# Mutating a helical minibinder against a Mycobacteriaceae oxidoreductase

The starting design was an 84-residue minibinder that laid its first and third helices across several strands and a loop of a Mycobacteriaceae oxidoreductase.

Target sequence, possibly a single domain: MEADATPESVPVEKLHSGDPITDCGQRYIVLESKALSDCVVLELESRVDHHLQVIEKSFPAGYQVDRAHHRIL

Starting binder: MHRRQFDEMRDVVEGMARRDVPSISDGDLREVMNAFERLFRQLMRGLSEAEANRRMADILNIIRDIIRPIIDRIRRRVARAAAQ

Here is the predicted structure of the unmutated complex.
């Protein structure tokens, strides 16, 4: 069955909790998002090796990130 | 003057403080928000509305990085008081 969609470039405004994204080579899971008039504030989970980190970053409205396909394996 | 940006960023910073220190006192919250207001005024000085909009994400990231230690100190103080 169709396993994959290719990663897609999406603006940060369309991200939802649970979305796996890549920005500037870094992989994150979106935990929470808040849209402001000219930016989006994201709470992001980073999985680097065996370490889990949670950070907050703000991105300009329209900023593009790569959203990975949500296939469960 | 940048009223819209002020209101939006203020809400983010206040939410940050209340999320990290749910029992934050009015005095401690005032300390955080006073620091926010000084930083906002400093960082937004001289910007046009277009520049303020364009830089909003960057400025909010800078403010948050500076405010984070203040909130962390408050959180630790509250935690110590609760432990007695």
């Amino acid at each position: 069955m169709e396993a994959d969609a290719t990663p897609e470039s999406v603006p940060v405004e369309k991200l939802h909790s649970g979305d796996p994204i890549t920005d500037c080579g870094q992989r994150y899971i979106v935990l929470e998002s808040k849209a402001l008039s000219d930016c989006v504030v994201l709470e992001l989970e980073s999985r680097v090796d065996h370490h889990l980190q949670v950070i907050e970053k703000s991105f300009p409205a329209g900023y593009q990130v790569d959203r990975a396909h949500h296939r469960i394996l | 003057m940048h009223r819209r940006q002020f209101d939006e960023m203020r809400d983010v910073v206040e939410g940050m403080a209340r999320r990290d220190v749910p029992s934050i006192s009015d005095g401690d919250l005032r300390e955080v928000m006073n620091a926010f207001e000084r930083l906002f005024r400093q960082l937004m000085r001289g910007l046009s509305e277009a520049e303020a909009n364009r830089r909003m994400a960057d400025i909010l990231n800078i403010i948050r990085d500076i405010i984070r230690p203040i909130i962390d100190r408050i959180r630790r103080r509250v935690a110590r008081a609760a432990a007695q």

On helix 1, Arg4, Glu8 and Val12 held the target's Leu36–Asp38 loop segment, while Arg19 paired with target Glu56. On helix 3, Asn53 and Met56 met the same loop, and Ala57, Asn61 and Arg64 lined target residues Glu56 to Pro60.

All structures and binding changes came from computational prediction, not measurement. Each design was made from, and compared with, the best binder so far, called the parent sequence.

## The loop and the strand face

The first design changed glutamate 8 to lysine, arginine 19 to lysine and leucine 60 to alanine. Predicted affinity fell sharply, and the binder could not be placed reliably. Glu8 had hydrogen-bonded to the backbone and side chain of target Ser37, and lysine's inability to accept such bonds may have contributed.

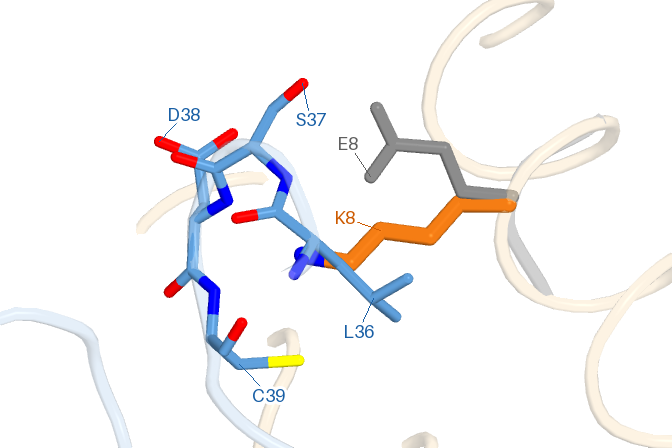
Glutamate 8 to lysine on the parent pose, with the old side chain gray, the new one orange and target Leu36–Cys39 blue. Each close-up shows one of several predicted models, with close polar atoms joined by dashes; a bond that most other predictions lack is treated as absent in the text.

Changing glutamine 5 to histidine, aspartate 20 to histidine and methionine 56 to alanine came out ahead in the prediction, and this became the parent sequence. His5 gained a hydrogen bond to target Asp38, and His20 removed a negative charge near target Glu56, both plausibly suiting this acidic surface. The gain came although Ala56 gave up methionine's contacts with target Leu36 and Cys39, and binder Arg64 lost its salt bridge.

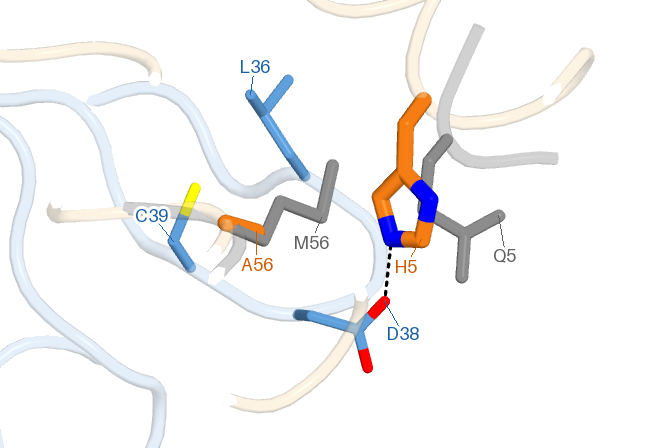
Methionine 56 to alanine and glutamine 5 to histidine, beside target Leu36, Asp38 and Cys39.

Glutamate 8 to isoleucine, valine 12 to tryptophan and asparagine 61 to tyrosine were expected to hurt badly. No dependable complex emerged. Isoleucine could not reproduce the hydrogen bonds to target Ser37, and the aromatics may have crowded target Leu36 and Ser58.

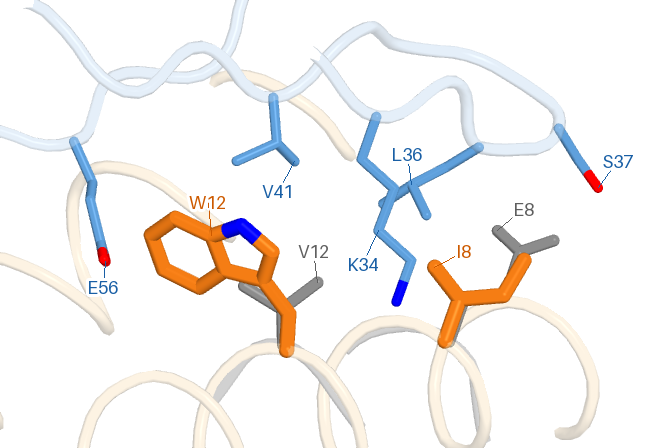
Valine 12 to tryptophan and glutamate 8 to isoleucine, overlaid near target Leu36, Ser37 and Val41.

With leucine 39 to valine, arginine 64 to phenylalanine and isoleucine 67 to valine, predicted affinity rose greatly, and all three entered the parent sequence. Phe64 lost arginine's hydrogen bond to target Ser58 but stayed against target Glu56 and Lys57 and newly reached target Val41. Binder His20 also gained a hydrogen bond to target Glu56. Covering the nonpolar valine with a ring was a likely benefit, though the other two mutations, away from the interface, could have acted indirectly.

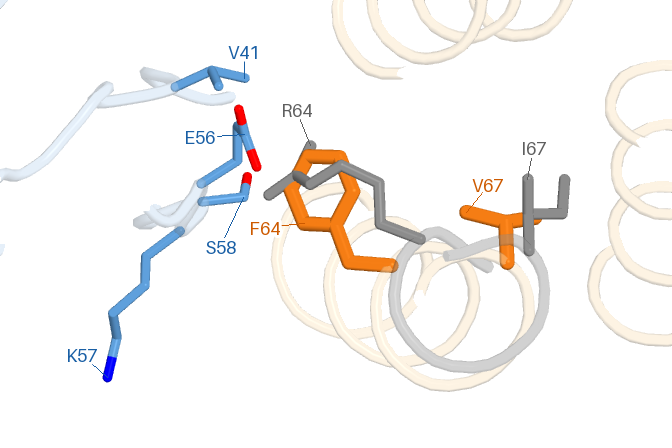
Arginine 64 to phenylalanine and isoleucine 67 to valine, with target Val41 and Glu56–Ser58.

## Around target Ser37 and Asp38

Glutamate 8 to tryptophan, methionine 16 to tyrosine and alanine 56 to aspartate were predicted to destabilize the complex severely. Its arrangement became uncertain, perhaps because the carboxylate holding target Ser37 was gone and a new one sat near target Asp38.

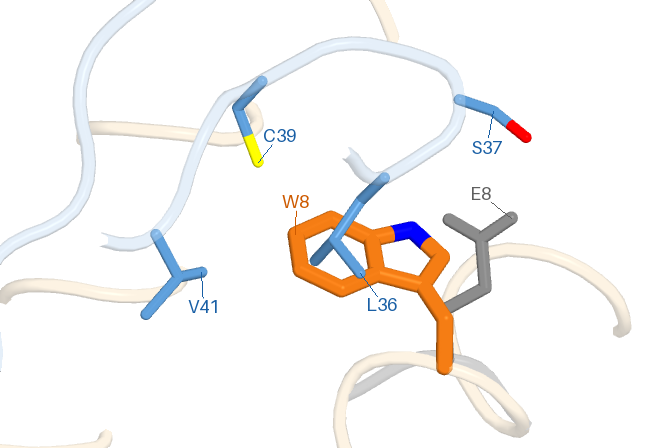
Glutamate 8 to tryptophan, overlaid near target Leu36, Ser37 and Cys39.

A design with arginine 4 to histidine, glutamate 8 to arginine and asparagine 53 to glutamate was predicted to bind worse. His4 lost the hold on target Ser37 and Asp38, while Arg8 kept a hydrogen bond to that serine but none to its backbone. Binder Glu53 put a like charge beside target Asp38, and binder Arg19 lost its salt bridge to target Glu56.

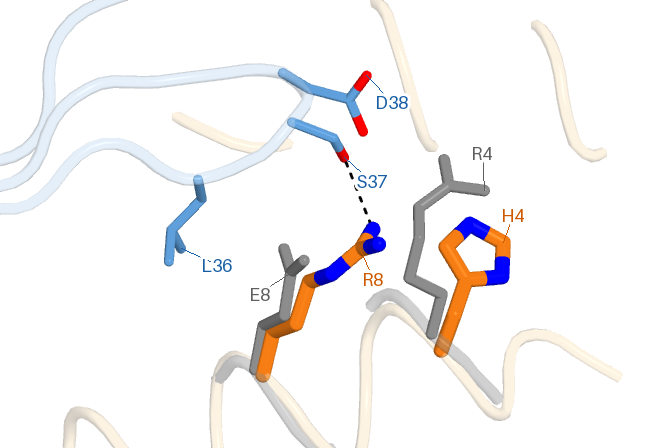
Glutamate 8 to arginine and arginine 4 to histidine, beside target Leu36–Asp38.

Glutamate 8 to isoleucine, valine 12 to methionine and alanine 57 to arginine came out far behind in the prediction, without a trustworthy placement. Besides the loss of Glu8's hydrogen bonds, arginine probably fitted poorly where alanine had nestled against target Ser58, Phe59 and Pro60.

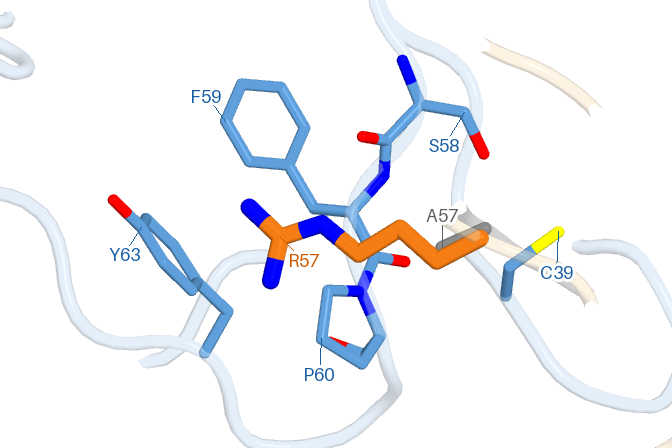
Alanine 57 to arginine, overlaid near target Ser58–Pro60 and Tyr63.

## Over target Val41 and Glu56

Histidine 5 to aspartate, phenylalanine 64 to leucine and valine 67 to isoleucine left predicted affinity about level, so the parent sequence stayed. Asp5 replaced a hydrogen bond with a like charge near target Asp38, and Leu64 contacted only target Glu56. The contacts did not explain this tolerance.

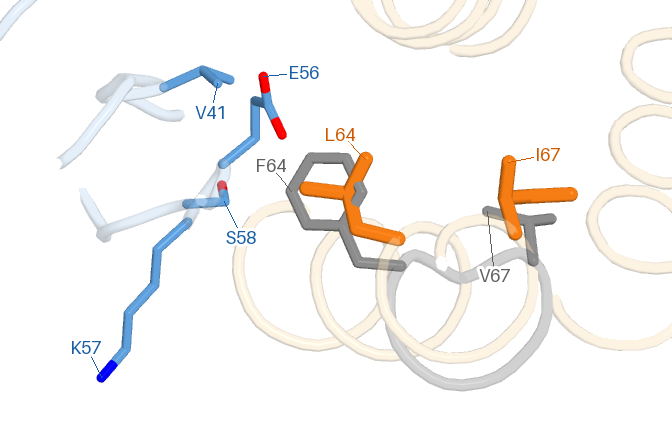
Phenylalanine 64 to leucine and valine 67 to isoleucine, with target Val41 and Glu56.

Valine 12 to methionine, histidine 20 to arginine and phenylalanine 64 to isoleucine roughly tied in the prediction and were not kept. Met12 lost target Leu36, and Ile64 lost target Val41 and Lys57. Binder Arg20 may have compensated through a salt bridge to target Glu56 and a hydrogen bond to the backbone of target Val54.

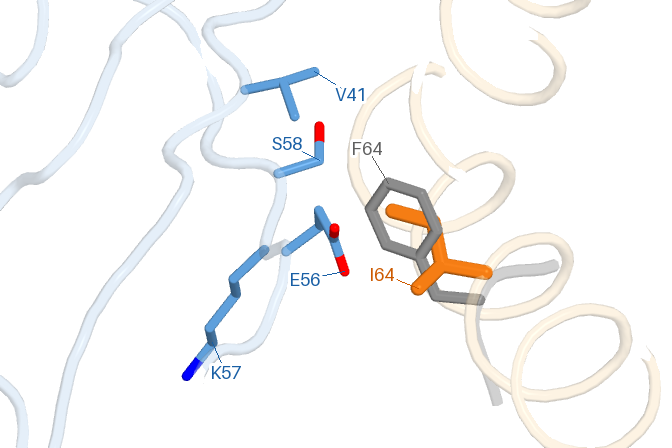
Phenylalanine 64 to isoleucine, beside target Val41 and Glu56–Ser58.

## Along the target's Val54–Pro60 stretch

After arginine 19 to valine, alanine 57 to leucine and phenylalanine 64 to serine, predicted affinity fell steeply. The binder had no clear position. Valine could not replace Arg19's salt bridges to target Glu43 and Glu56, leucine added bulk near target Phe59, and serine offered little to cover target Val41.

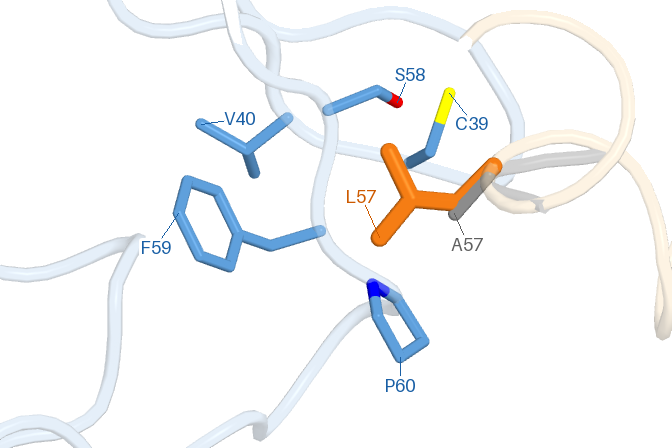
Alanine 57 to leucine, overlaid near target Cys39 and Ser58–Pro60.

Valine 12 to alanine, alanine 57 to glycine and leucine 60 to glutamate were expected to hurt greatly, with no reliable docking. The smaller residues probably weakened packing against target Leu36, Val41 and Phe59. Glycine also tends to loosen helices, and glutamate brought charge where leucine had rested against target Ser58.

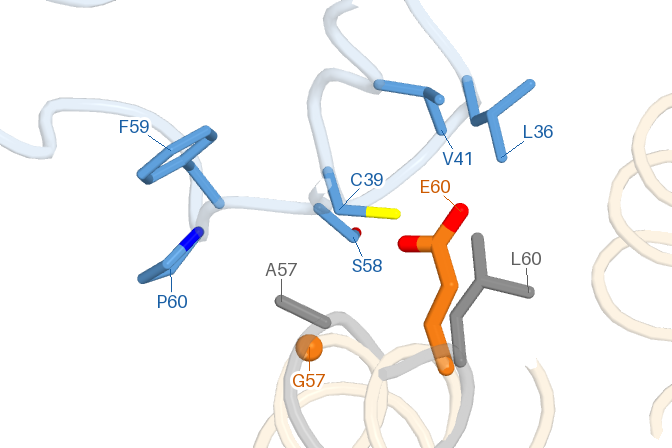
Alanine 57 to glycine and leucine 60 to glutamate, overlaid near target Val41 and Ser58–Pro60.

Combining arginine 4 to tyrosine, alanine 57 to threonine and asparagine 61 to threonine was predicted to destabilize the complex strongly, leaving its geometry unresolved. Tyrosine could not form Arg4's salt bridge to target Asp38, and Thr61 may have been too short to reach the backbone of target Ser58.

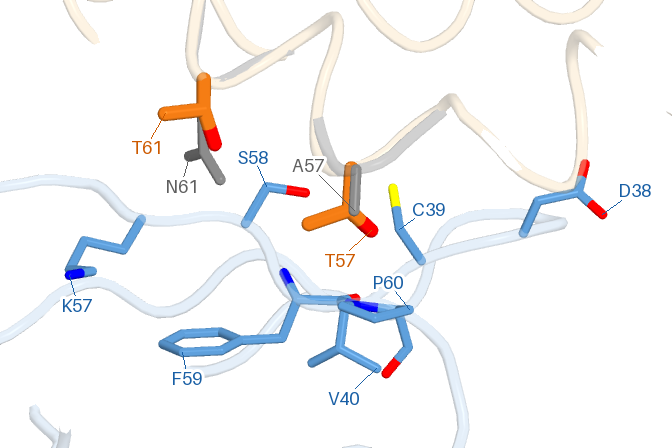
Alanine 57 and asparagine 61 each to threonine, overlaid near target Lys57–Pro60.

Aspartate 7 to asparagine, histidine 20 to arginine and isoleucine 62 to proline made little predicted difference and were not carried forward. Arg20 again engaged target Val54 and Glu56, while Asn7 and Pro62 stayed off the interface. Binder Ala56 and Arg68 gained contacts, but proline's strain on a helix may have offset any benefit.

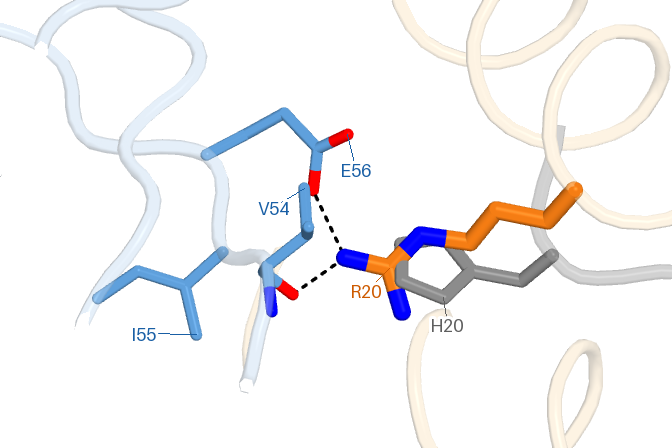
Histidine 20 to arginine, beside target Val54–Glu56.

With arginine 19 to lysine, alanine 57 to threonine and phenylalanine 64 to tryptophan, the design was predicted to bind much worse. Lys19 paired with target Glu32 and Glu43, leaving target Glu56. Thr57 kept alanine's partners, and Trp64 traded target Lys57 for a hydrogen bond to target Ser58. These modest shifts did not account for so large a drop.

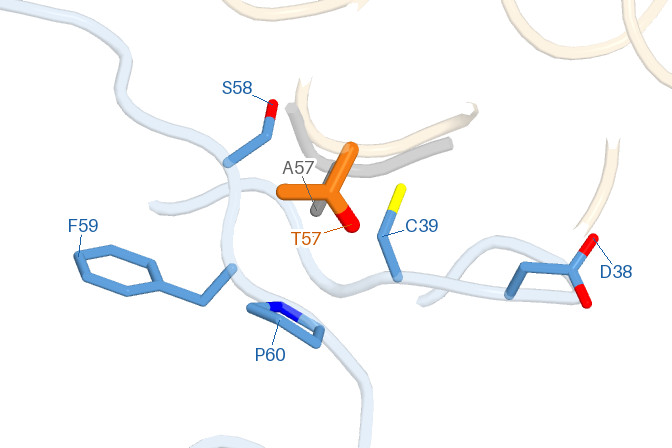
Alanine 57 to threonine, beside target Cys39 and Ser58–Pro60.

## Across both binding helices

Glutamate 8 to valine, alanine 56 to arginine and asparagine 61 to lysine finished far behind in the prediction. No convincing binding mode remained, possibly because the side chains bonding to target Ser37 and Ser58 were replaced together.

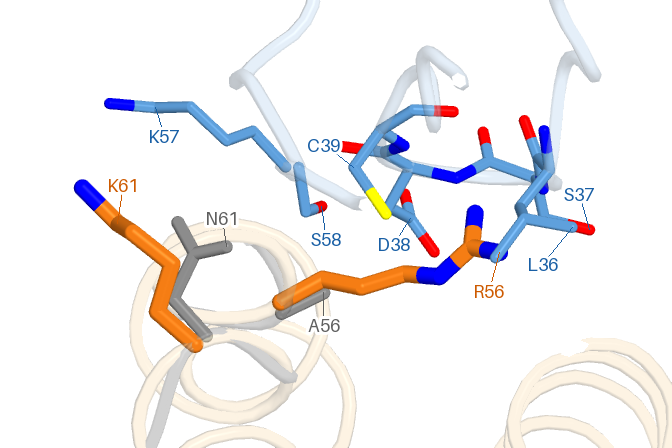
Asparagine 61 to lysine and alanine 56 to arginine, overlaid near target Asp38, Cys39 and Ser58.

Histidine 5 to glutamate, alanine 57 to leucine and phenylalanine 64 to arginine lowered predicted affinity drastically and left the placement uncertain. Arg64 had been compatible with docking earlier, as had an acid at binder position 5, so crowding of target Ser58–Pro60 by leucine seemed the likelier cause.

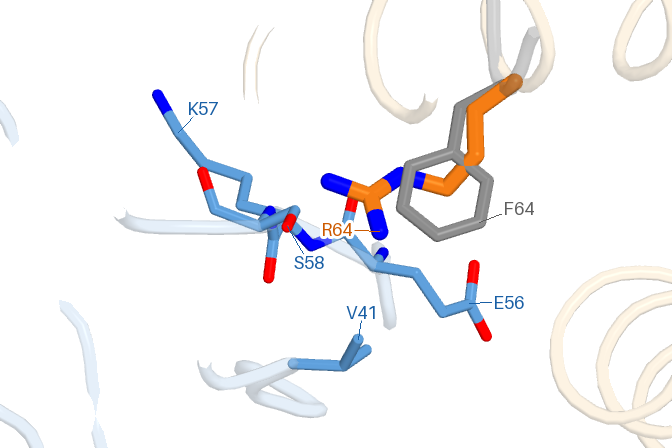
Phenylalanine 64 to arginine, overlaid near target Val41 and Glu56–Ser58.

Arginine 4 to methionine, alanine 57 to glutamine and phenylalanine 64 to leucine were expected to hurt severely, and gave no settled complex. Leu64 had been tolerated before, which pointed toward the lost salt bridge to target Asp38 or glutamine's bulk near target Phe59.

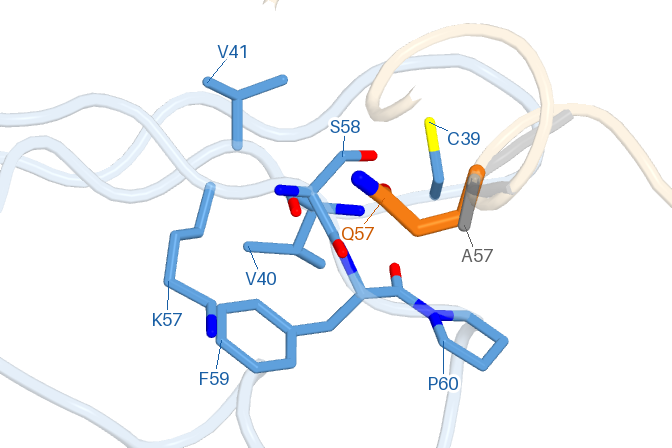
Alanine 57 to glutamine, overlaid near target Cys39 and Ser58–Pro60.

For arginine 19 to histidine, alanine 57 to tyrosine and asparagine 61 to tyrosine, predicted binding was far worse, with no credible fit. Mostly neutral histidine was probably a poor partner for target Glu43 and Glu56, and the tyrosines may have held helix 3 away from target Ser58.

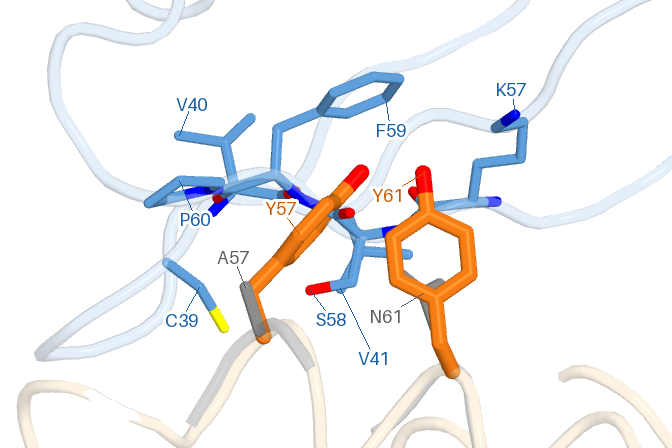
Alanine 57 and asparagine 61 each to tyrosine, overlaid near target Lys57–Pro60.

Glutamate 8 to tyrosine, aspartate 11 to lysine and arginine 19 to asparagine were predicted to destabilize the complex greatly. The binder shifted: Tyr8 only grazed target Asp38, and neither Lys11 nor Asn19 kept a lasting contact. Losing the grip on both target Ser37 and the target's glutamates plausibly let helix 1 slide.

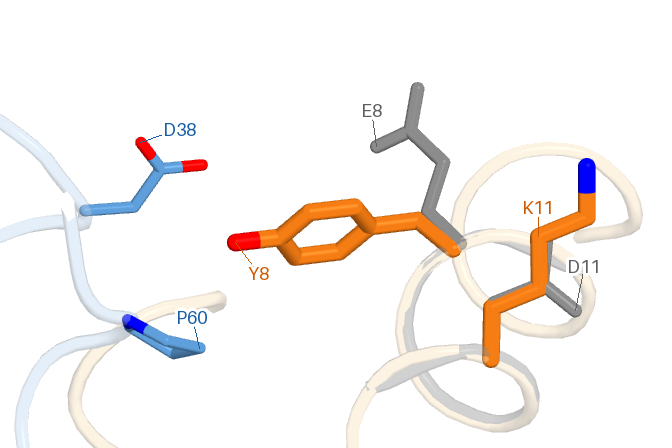
Glutamate 8 to tyrosine and aspartate 11 to lysine, with target Asp38 and Pro60 and the old binder overlaid on the new pose.

## The interface as a whole

The best design was the fourth, predicted to bind far better than the start. It carried His5, His20 and Ala56 from the second design, plus Val39, Phe64 and Val67.

Final binder: MHRRHFDEMRDVVEGMARRHVPSISDGDLREVMNAFERVFRQLMRGLSEAEANRRAADILNIIFDIVRPIIDRIRRRVARAAAQ

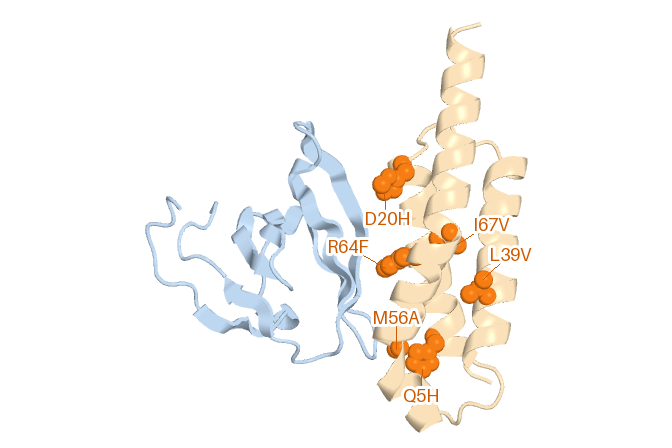
The final complex, with the target pale blue, the binder pale orange and side chains differing from the start as orange spheres.

Since mutations always came in groups, single-position preferences remained inferences. On helix 1, the predictions favored a hydrogen-bond acceptor, Glu8, for target Ser37, and nonpolar Val12 over target Leu36 and Val41. They also favored positive charges facing acids: Arg4 at target Asp38 and Arg19 at target Glu43 and Glu56. Histidine or arginine served at binder position 20.

On helix 3, they favored small Ala57 against target Ser58–Pro60, Leu60 beside target Ser58, and Asn61 bonding to that serine's backbone. Binder position 64 suited a hydrophobic residue, with phenylalanine reaching target Val41 and leucine or isoleucine tolerated. The changes to avoid were replacements of binder Arg4, Glu8, Arg19 or Asn61, and any resizing of Ala57, since every design containing one came out behind in the prediction.